Designing a minibinder against a molybdopterin synthase sulfur carrier subunit

How does a helical protein hold on to a surface where greasy and charged groups lie side by side? This site, on the sulfur carrier subunit of molybdopterin synthase from an unclassified Bacillota bacterium, mixes hydrophobic side chains with lysines, arginines and exposed backbone. Covering the former sheds water favorably, while burying polar groups is costly unless they find new partners.

The target sequence is: MVKVKVKVVANICDLVAGGADQEISMPADSTLADLLQKLIADSGEKFRHRIFSEDSQESDVVRKDIRLLINGRDYIFVEGLDSLLEDGDRVSIMPLMGGG

The 78-residue starting binder is: SPKAFFEPKLMAAHEQLFALQFKQPELPPSAEFDRLAKEFFDLFTENMFAKDGEKTFEEYSAAHDRMMELLRQMKALQ

Predicted complex (target, then binder):
């Protein structure tokens, strides 16, 4: 089992069960995709639609206005949704802040 | 609260680094860039995951100032 800390930022935290700050135990060899599916299972359809595009019949396309960070690094610069989670990893789910 | 005030500023700083990473042909793939980026990611993570009340306004401000300086140094490596 690995323990992952999850931070859900701004208006997204209202959609997630367990609140803006959580610690989640995941099986060894779990991926970012597995974590997102667990959060969706716990939180429901509004959260799923905030994270994933409705244009996909498969729930594998993350919305362009969403940042998913693993220890501060955006998932697209790691291994995408296949990125493996390690014990103590800190995952952030946050909206795009625009031209900030 | 200090946390609520700084979260959007930290996220905006992160968006600047995100944009810089997409300009990789103009960035040296250097150990120095990687070292600066690692410090940036560590500061971002520590301050975003701090509990409400855990850090003062001054602590958030110092972290944000350091993150902006790291961005300046990373841009200068182009």
């Amino acid at each position: 089992m690995v323990k992952v800390k999850v931070k859900v930022v701004a208006n997204i935290c209202d959609l997630v069960a367990g609140g803006a700050d959580q610690e989640i135990s995941m099986p060894a060899d779990s991926t970012l995709a597995d974590l997102l599916q667990k959060l969706i299972a716990d939180s429901g359809e509004k959260f799923r639609h905030r994270i994933f595009s409705e244009d996909s019949q498969e729930s594998d396309v993350v919305r362009k206005d969403i940042r998913l960070l693993i220890n501060g690094r955006d998932y697209i610069f790691v291994e995408g949704l296949d990125s493996l989670l390690e014990d103590g990893d800190r995952v952030s789910i946050m909206p795009l802040m625009g031209g900030g | 609260s200090p946390k609520a005030f700084f979260e959007p500023k930290l996220m905006a700083a992160h968006e600047q680094l995100f944009a810089l990473q997409f300009k990789q042909p103009e960035l040296p793939p250097s150990a120095e860039f990687d070292r600066l980026a690692k410090e940036f990611f560590d500061l971002f993570t520590e301050n975003m995951f701090a509990k409400d009340g855990e850090k003062t306004f001054e602590e958030y401000s110092a972290a944000h100032d350091r993150m902006m300086e790291l961005l300046r140094q990373m841009k200068a490596l182009q």

None of these binders has been made or assayed, and all structures and outcomes are computed. Each mutant is built on the running best, initially the starting binder, and the mutations are always in the binder.

The first mutant combines Ala12 to Gln with Phe22 to Lys, both in helix 1. Relative to the running best, it is predicted to bind better. Position 12 only grazes the target's Met97 before and after, while Lys22 keeps little of the phenylalanine's packing against the target's Ile76 and Phe77. The contacts do not explain the gain, and neither mutation can be credited alone. Both are carried forward.

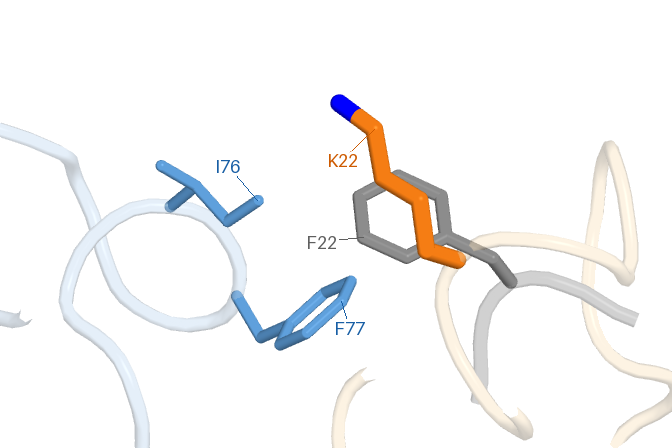
Phe22 to Lys beside the target's Ile76 and Phe77, with the old side chain gray, the new one orange and target residues blue. These views use one predicted model apiece and draw its polar contacts as dashes; the text counts only contacts that most of the models share.

Grafting Gln21 to Met onto the running best improves its predicted grip. Both side chains lie against the target's Phe77, but methionine replaces a polar amide with a flexible thioether, plausibly a better partner for an aromatic face. Met21 is kept.

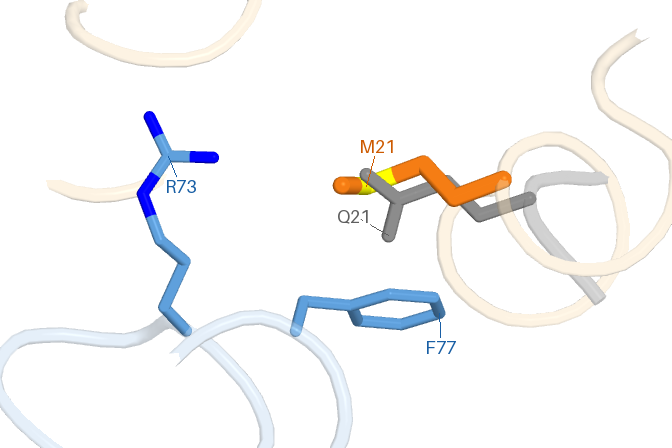
Gln21 to Met, with the target's Arg73 and Phe77.

With Phe49 to Tyr, in helix 2, the modelled binding is far looser. The ring still packs against the target's Lys5, Lys7 and Arg90, and the residue gains hydrogen bonds to the target's Ser92 and Val91 backbone. Perhaps these fail to repay the cost of stripping water from the hydroxyl. Phe49 stays.

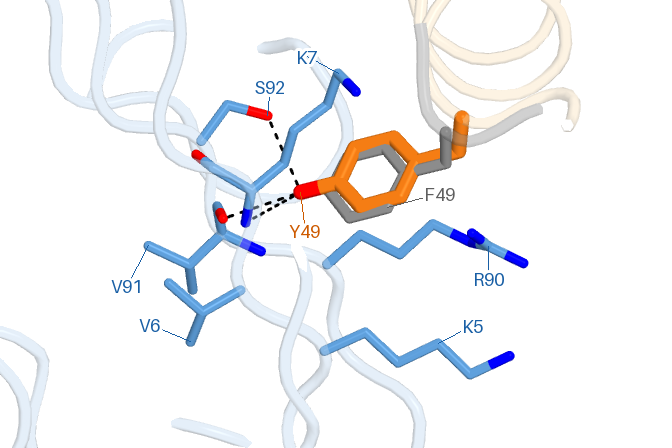
Phe49 to Tyr among the target's Lys5, Lys7, Arg90, Val91 and Ser92.

The next mutant pairs Glu7 to Tyr with Thr45 to Tyr, and is expected to bind far worse. Position 7 trades a salt bridge with the target's Lys7 for packing on its Val9. Position 45 loses a hydrogen bond to the target's Gly72 backbone and rests on its Lys7 and Arg90, while the binder's Phe49 shifts contacts. Either lost polar interaction, or the added bulk, could be responsible. Neither mutation is kept.

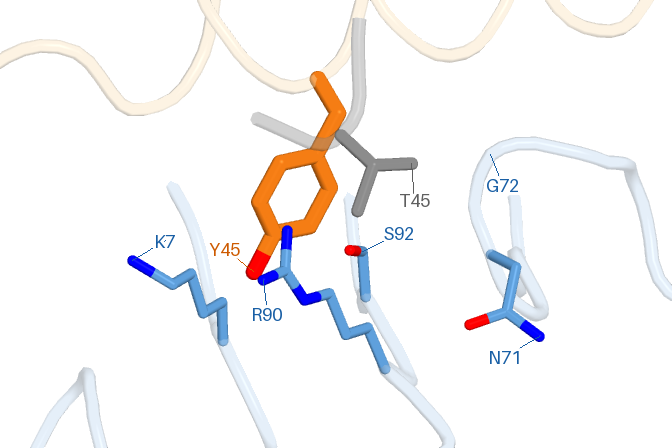
Thr45 to Tyr near the target's Lys7, Gly72 and Arg90.

Introducing His14 to Gly and Phe41 to Asn greatly loosens the predicted grip, and no reliable bound arrangement emerges. Previously, His14 packed on the target's Leu69 and hydrogen-bonded to its Gly72 backbone, while Phe41 covered its Gly72 and Arg73. Glycine removes the histidine side chain and tends to destabilize helices, a plausible cause, though Asn41 may contribute. The pair is dropped.

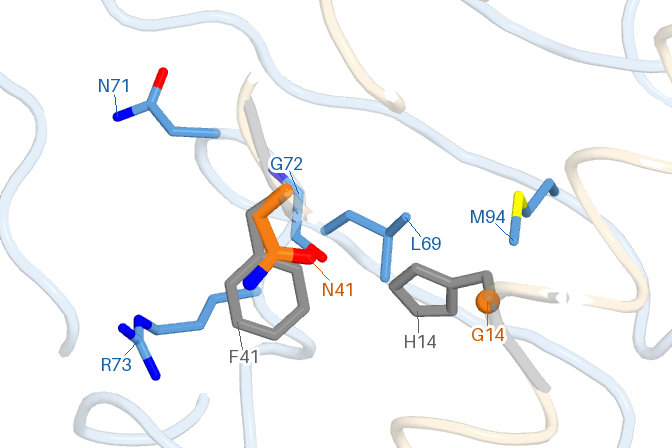
His14 to Gly and Phe41 to Asn, overlaid on the earlier design's pose near the target's Leu69, Gly72 and Arg73.

With His14 to Gln and Glu46 to Asp, the computed binding is much weaker. Gln14 preserves the bond to the target's Gly72 but loses the packing on its Leu69, and the binder's Phe18 slips from the target's Ile76 and Phe77 toward Leu69. Asp46, previously a glutamate in glancing contact, forms a salt bridge with the target's Arg90. The histidine ring may help seat helix 1, although the two mutations cannot be separated. Both are discarded.

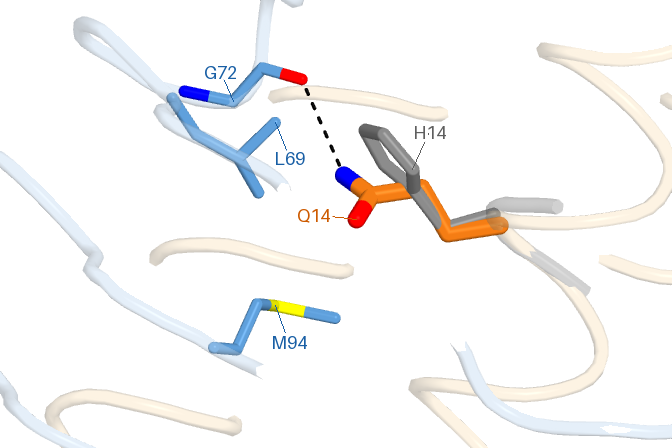
His14 to Gln, with the target's Leu69, Gly72 and Met94.

Relative to the running best, Phe41 to Ala is predicted to bind about the same. Alanine still touches the target's Gly72 and Arg73, suggesting that the large ring adds little here. The running best is unchanged.

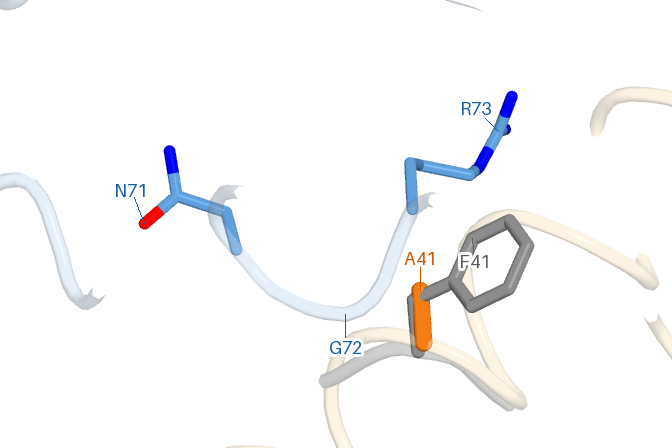
Phe41 to Ala beside the target's Gly72 and Arg73.

Grafting on Phe18 to Val and Phe41 to Leu sharply weakens the modelled grip. Phe18 spans the target's Arg67, Asp74, Ile76 and Phe77, whereas valine scarcely reaches this patch, and the binder's Lys22 now sits near the like charge of Arg67. Leu41 retains the old contacts. Since position 41 tolerates alanine, Val18 is the likelier cause. Neither is retained.

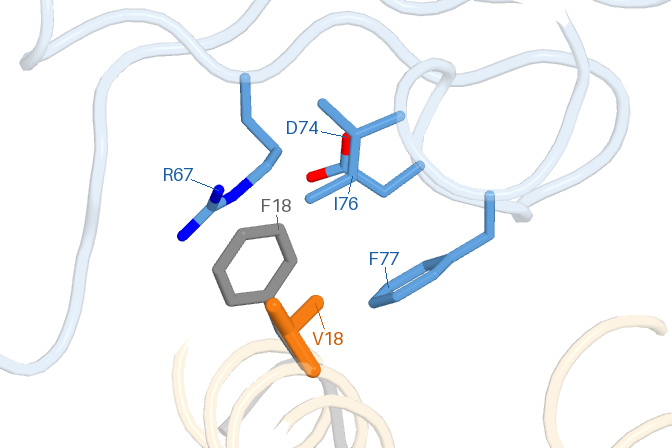
Phe18 to Val facing the target's Arg67, Asp74, Ile76 and Phe77.

With Phe18 to Ile and Lys22 to Ile, the binder is expected to be far looser. Ile18 packs only against the target's Phe77, and Ile22 just brushes that ring, on which Lys22 now rests in the running best. Hydrophobicity alone seems insufficient at position 18, where branched side chains lack the ring's reach, though Ile22 may share the blame. The mutant is set aside.

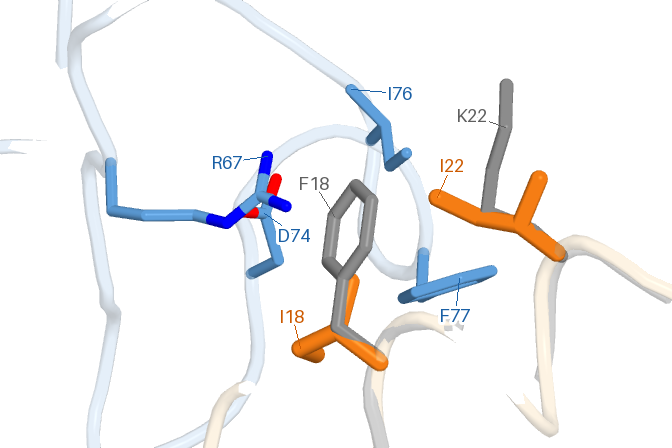
Phe18 to Ile and Lys22 to Ile, with the target's Arg67, Asp74, Ile76 and Phe77.

The Asp52 to Glu mutant is predicted to bind much as the running best does. This loop position keeps its charge and makes no lasting contact with the target in either form. Asp52 remains.

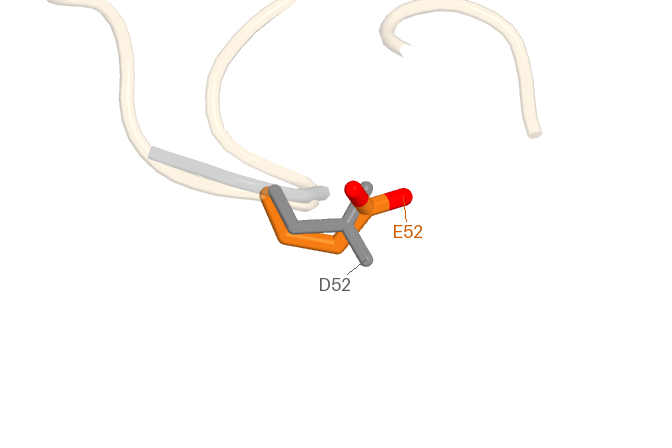
Asp52 to Glu, with no target residue near enough to draw.

Adding Glu46 to Phe leaves the computed grip essentially unchanged. The ring packs against the target's Arg90, which glutamate only skims, and the binder's Phe49 picks up the target's Val6. Extra contact at this apparent edge of the interface seems to buy little, and Glu46 stays.

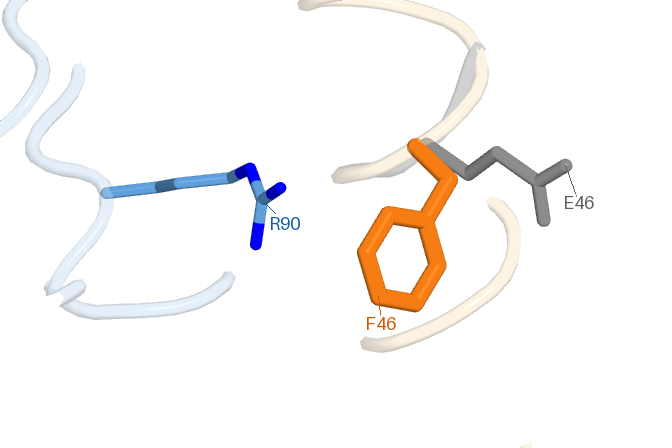
Glu46 to Phe beside the target's Arg90.

With Met21 to Gln and Phe49 to Gln, predicted binding is far weaker, and the binder cannot be placed with confidence. The first mutation undoes an earlier gain against the target's Phe77. The second removes the ring lying along the target's Lys5, Lys7 and Arg90. Earlier designs dock with Gln21, which casts suspicion on Gln49. Both are rejected.

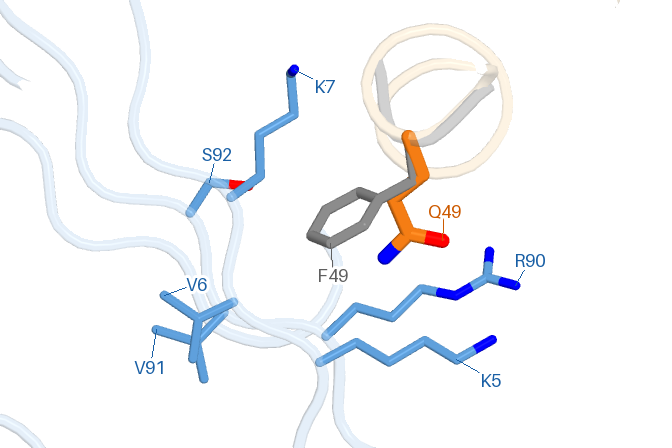
Phe49 to Gln, overlaid on the earlier design's pose near the target's Lys5, Lys7 and Arg90.

Relative to the running best, Met11 to Glu is expected to bind far worse. Methionine nestles among the target's Val9, Met94, Pro95 and Met97, while glutamate touches only the two methionines. The binder's Glu15 also exchanges its salt bridge with the target's Arg67 for backbone hydrogen bonds. A carboxylate is presumably costly in such nonpolar surroundings, and Met11 stays.

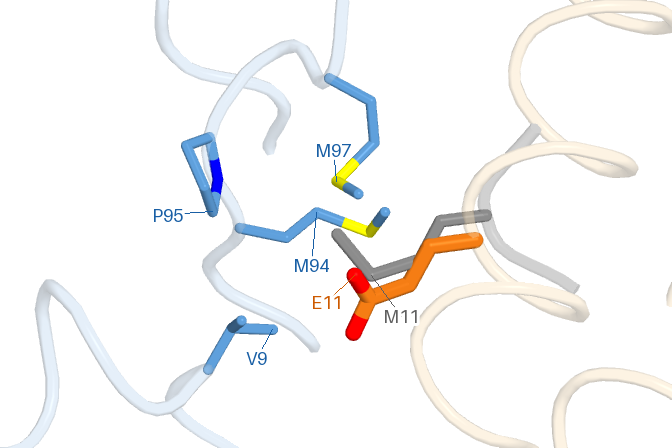
Met11 to Glu among the target's Val9, Met94, Pro95 and Met97.

Grafting Pro25 to Lys and Phe41 to Ala onto the running best tightens its predicted grip. Proline makes no persistent contact, whereas Lys25 packs on the target's Phe77, perhaps through its hydrocarbon stem. Ala41 touches only the target's Gly72. Since Ala41 alone is neutral, the gain probably comes from Lys25 or from the combination. Both are carried forward.

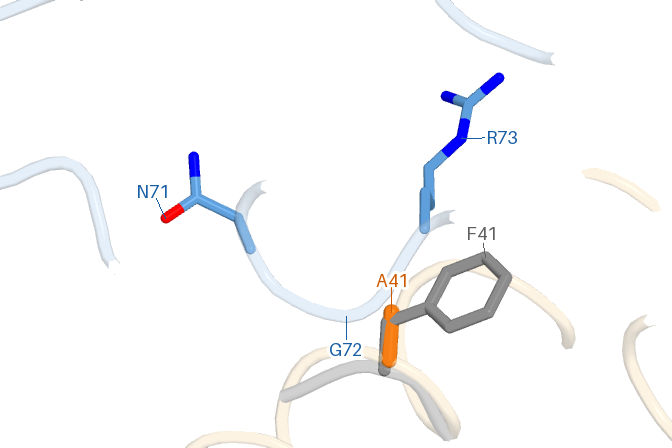
Phe41 to Ala, with the target's Asn71, Gly72 and Arg73.

With Glu15 to Arg and Phe49 to Tyr, modelled binding is much looser, and no trustworthy complex forms. Glu15 ordinarily pairs with the target's Arg67 and packs on its Leu96, so arginine could replace attraction with repulsion. Tyr49 is already harmful alone, however, leaving the share of Arg15 uncertain. Neither is adopted.

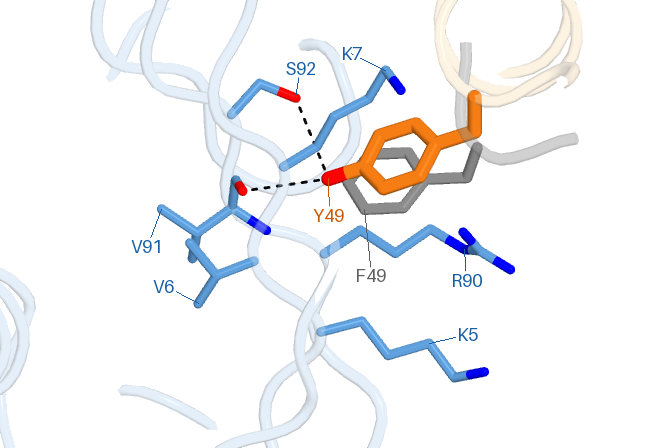
Phe49 to Tyr near the target's Lys5, Lys7, Arg90 and Val91.

The mutant carrying Phe44 to Met and Phe49 to Tyr is predicted to bind far worse. Met44 preserves the packing on the target's Leu69 and Met94. Tyr49 hydrogen-bonds to the target's Lys5, Val91 and Ser92, while the binder's His14 loses its bond to the target's Gly72. Tyrosine could account for the loss, so we learn little about Met44. Both are dropped.

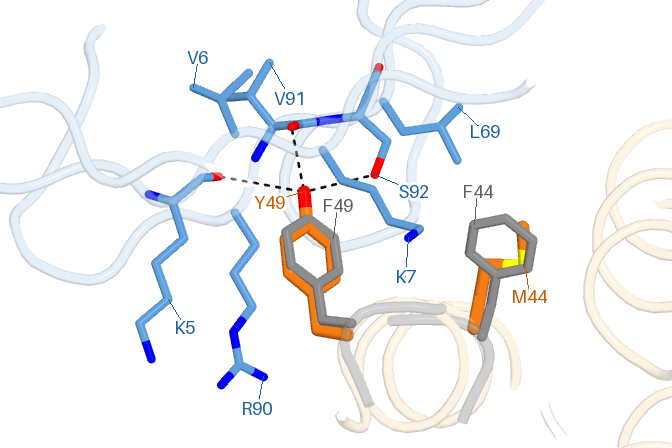
Phe44 to Met and Phe49 to Tyr, with the target's Lys5, Leu69, Val91 and Ser92.

Introducing Met11 to Val leaves the expected grip about the same, so Met11 is retained. Like glutamate, valine touches only the target's Met94 and Met97, and the binder's Glu15 again gives up its salt bridge. Similar contact losses with different outcomes suggest that glutamate's charge is the real problem at position 11.

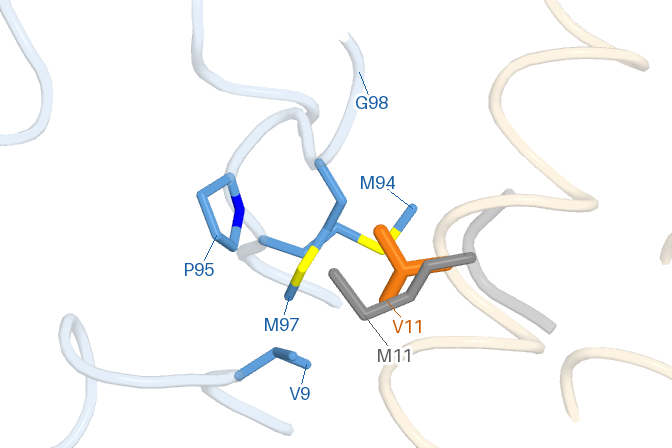
Met11 to Val among the target's Val9, Met94, Pro95 and Met97.

The best design overall carries Gln12, Met21, Lys22, Lys25 and Ala41. It is predicted to bind far better than the starting binder, with a confidently modelled interface.

Its sequence is: SPKAFFEPKLMQAHEQLFALMKKQKELPPSAEFDRLAKEFADLFTENMFAKDGEKTFEEYSAAHDRMMELLRQMKALQ

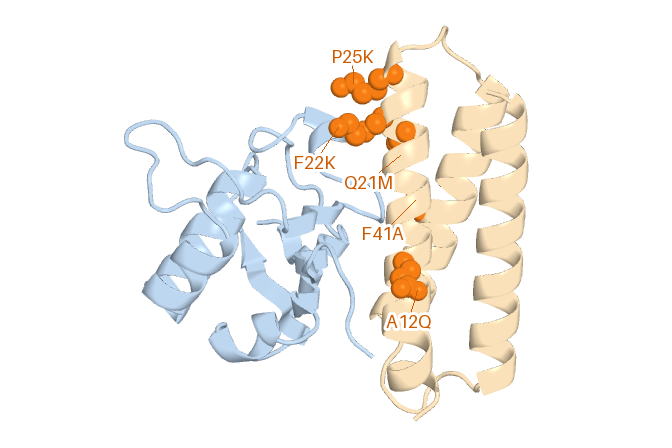
The final complex, with the target pale blue, the binder pale orange and side chains that differ from the start as orange spheres.

The predictions favor a binder that surrounds the target's Phe77, with a broad aromatic ring at position 18, methionine at 21 and a long side chain such as lysine at 25. They favor a nonpolar residue at 11, against the target's Met94 and Met97, and phenylalanine at 49, along its lysines and Arg90. On evidence from paired mutations only, they also favor histidine at 14 and threonine at 45, both bonded to the target's Gly72 backbone. The binder's Phe44 and Glu15 are sensible to keep, though neither is tested alone, while positions 41, 46 and 52 tolerate some change. The choices to avoid are a negative charge at 11, tyrosine or probably glutamine at 49, and probably short branched side chains at 18.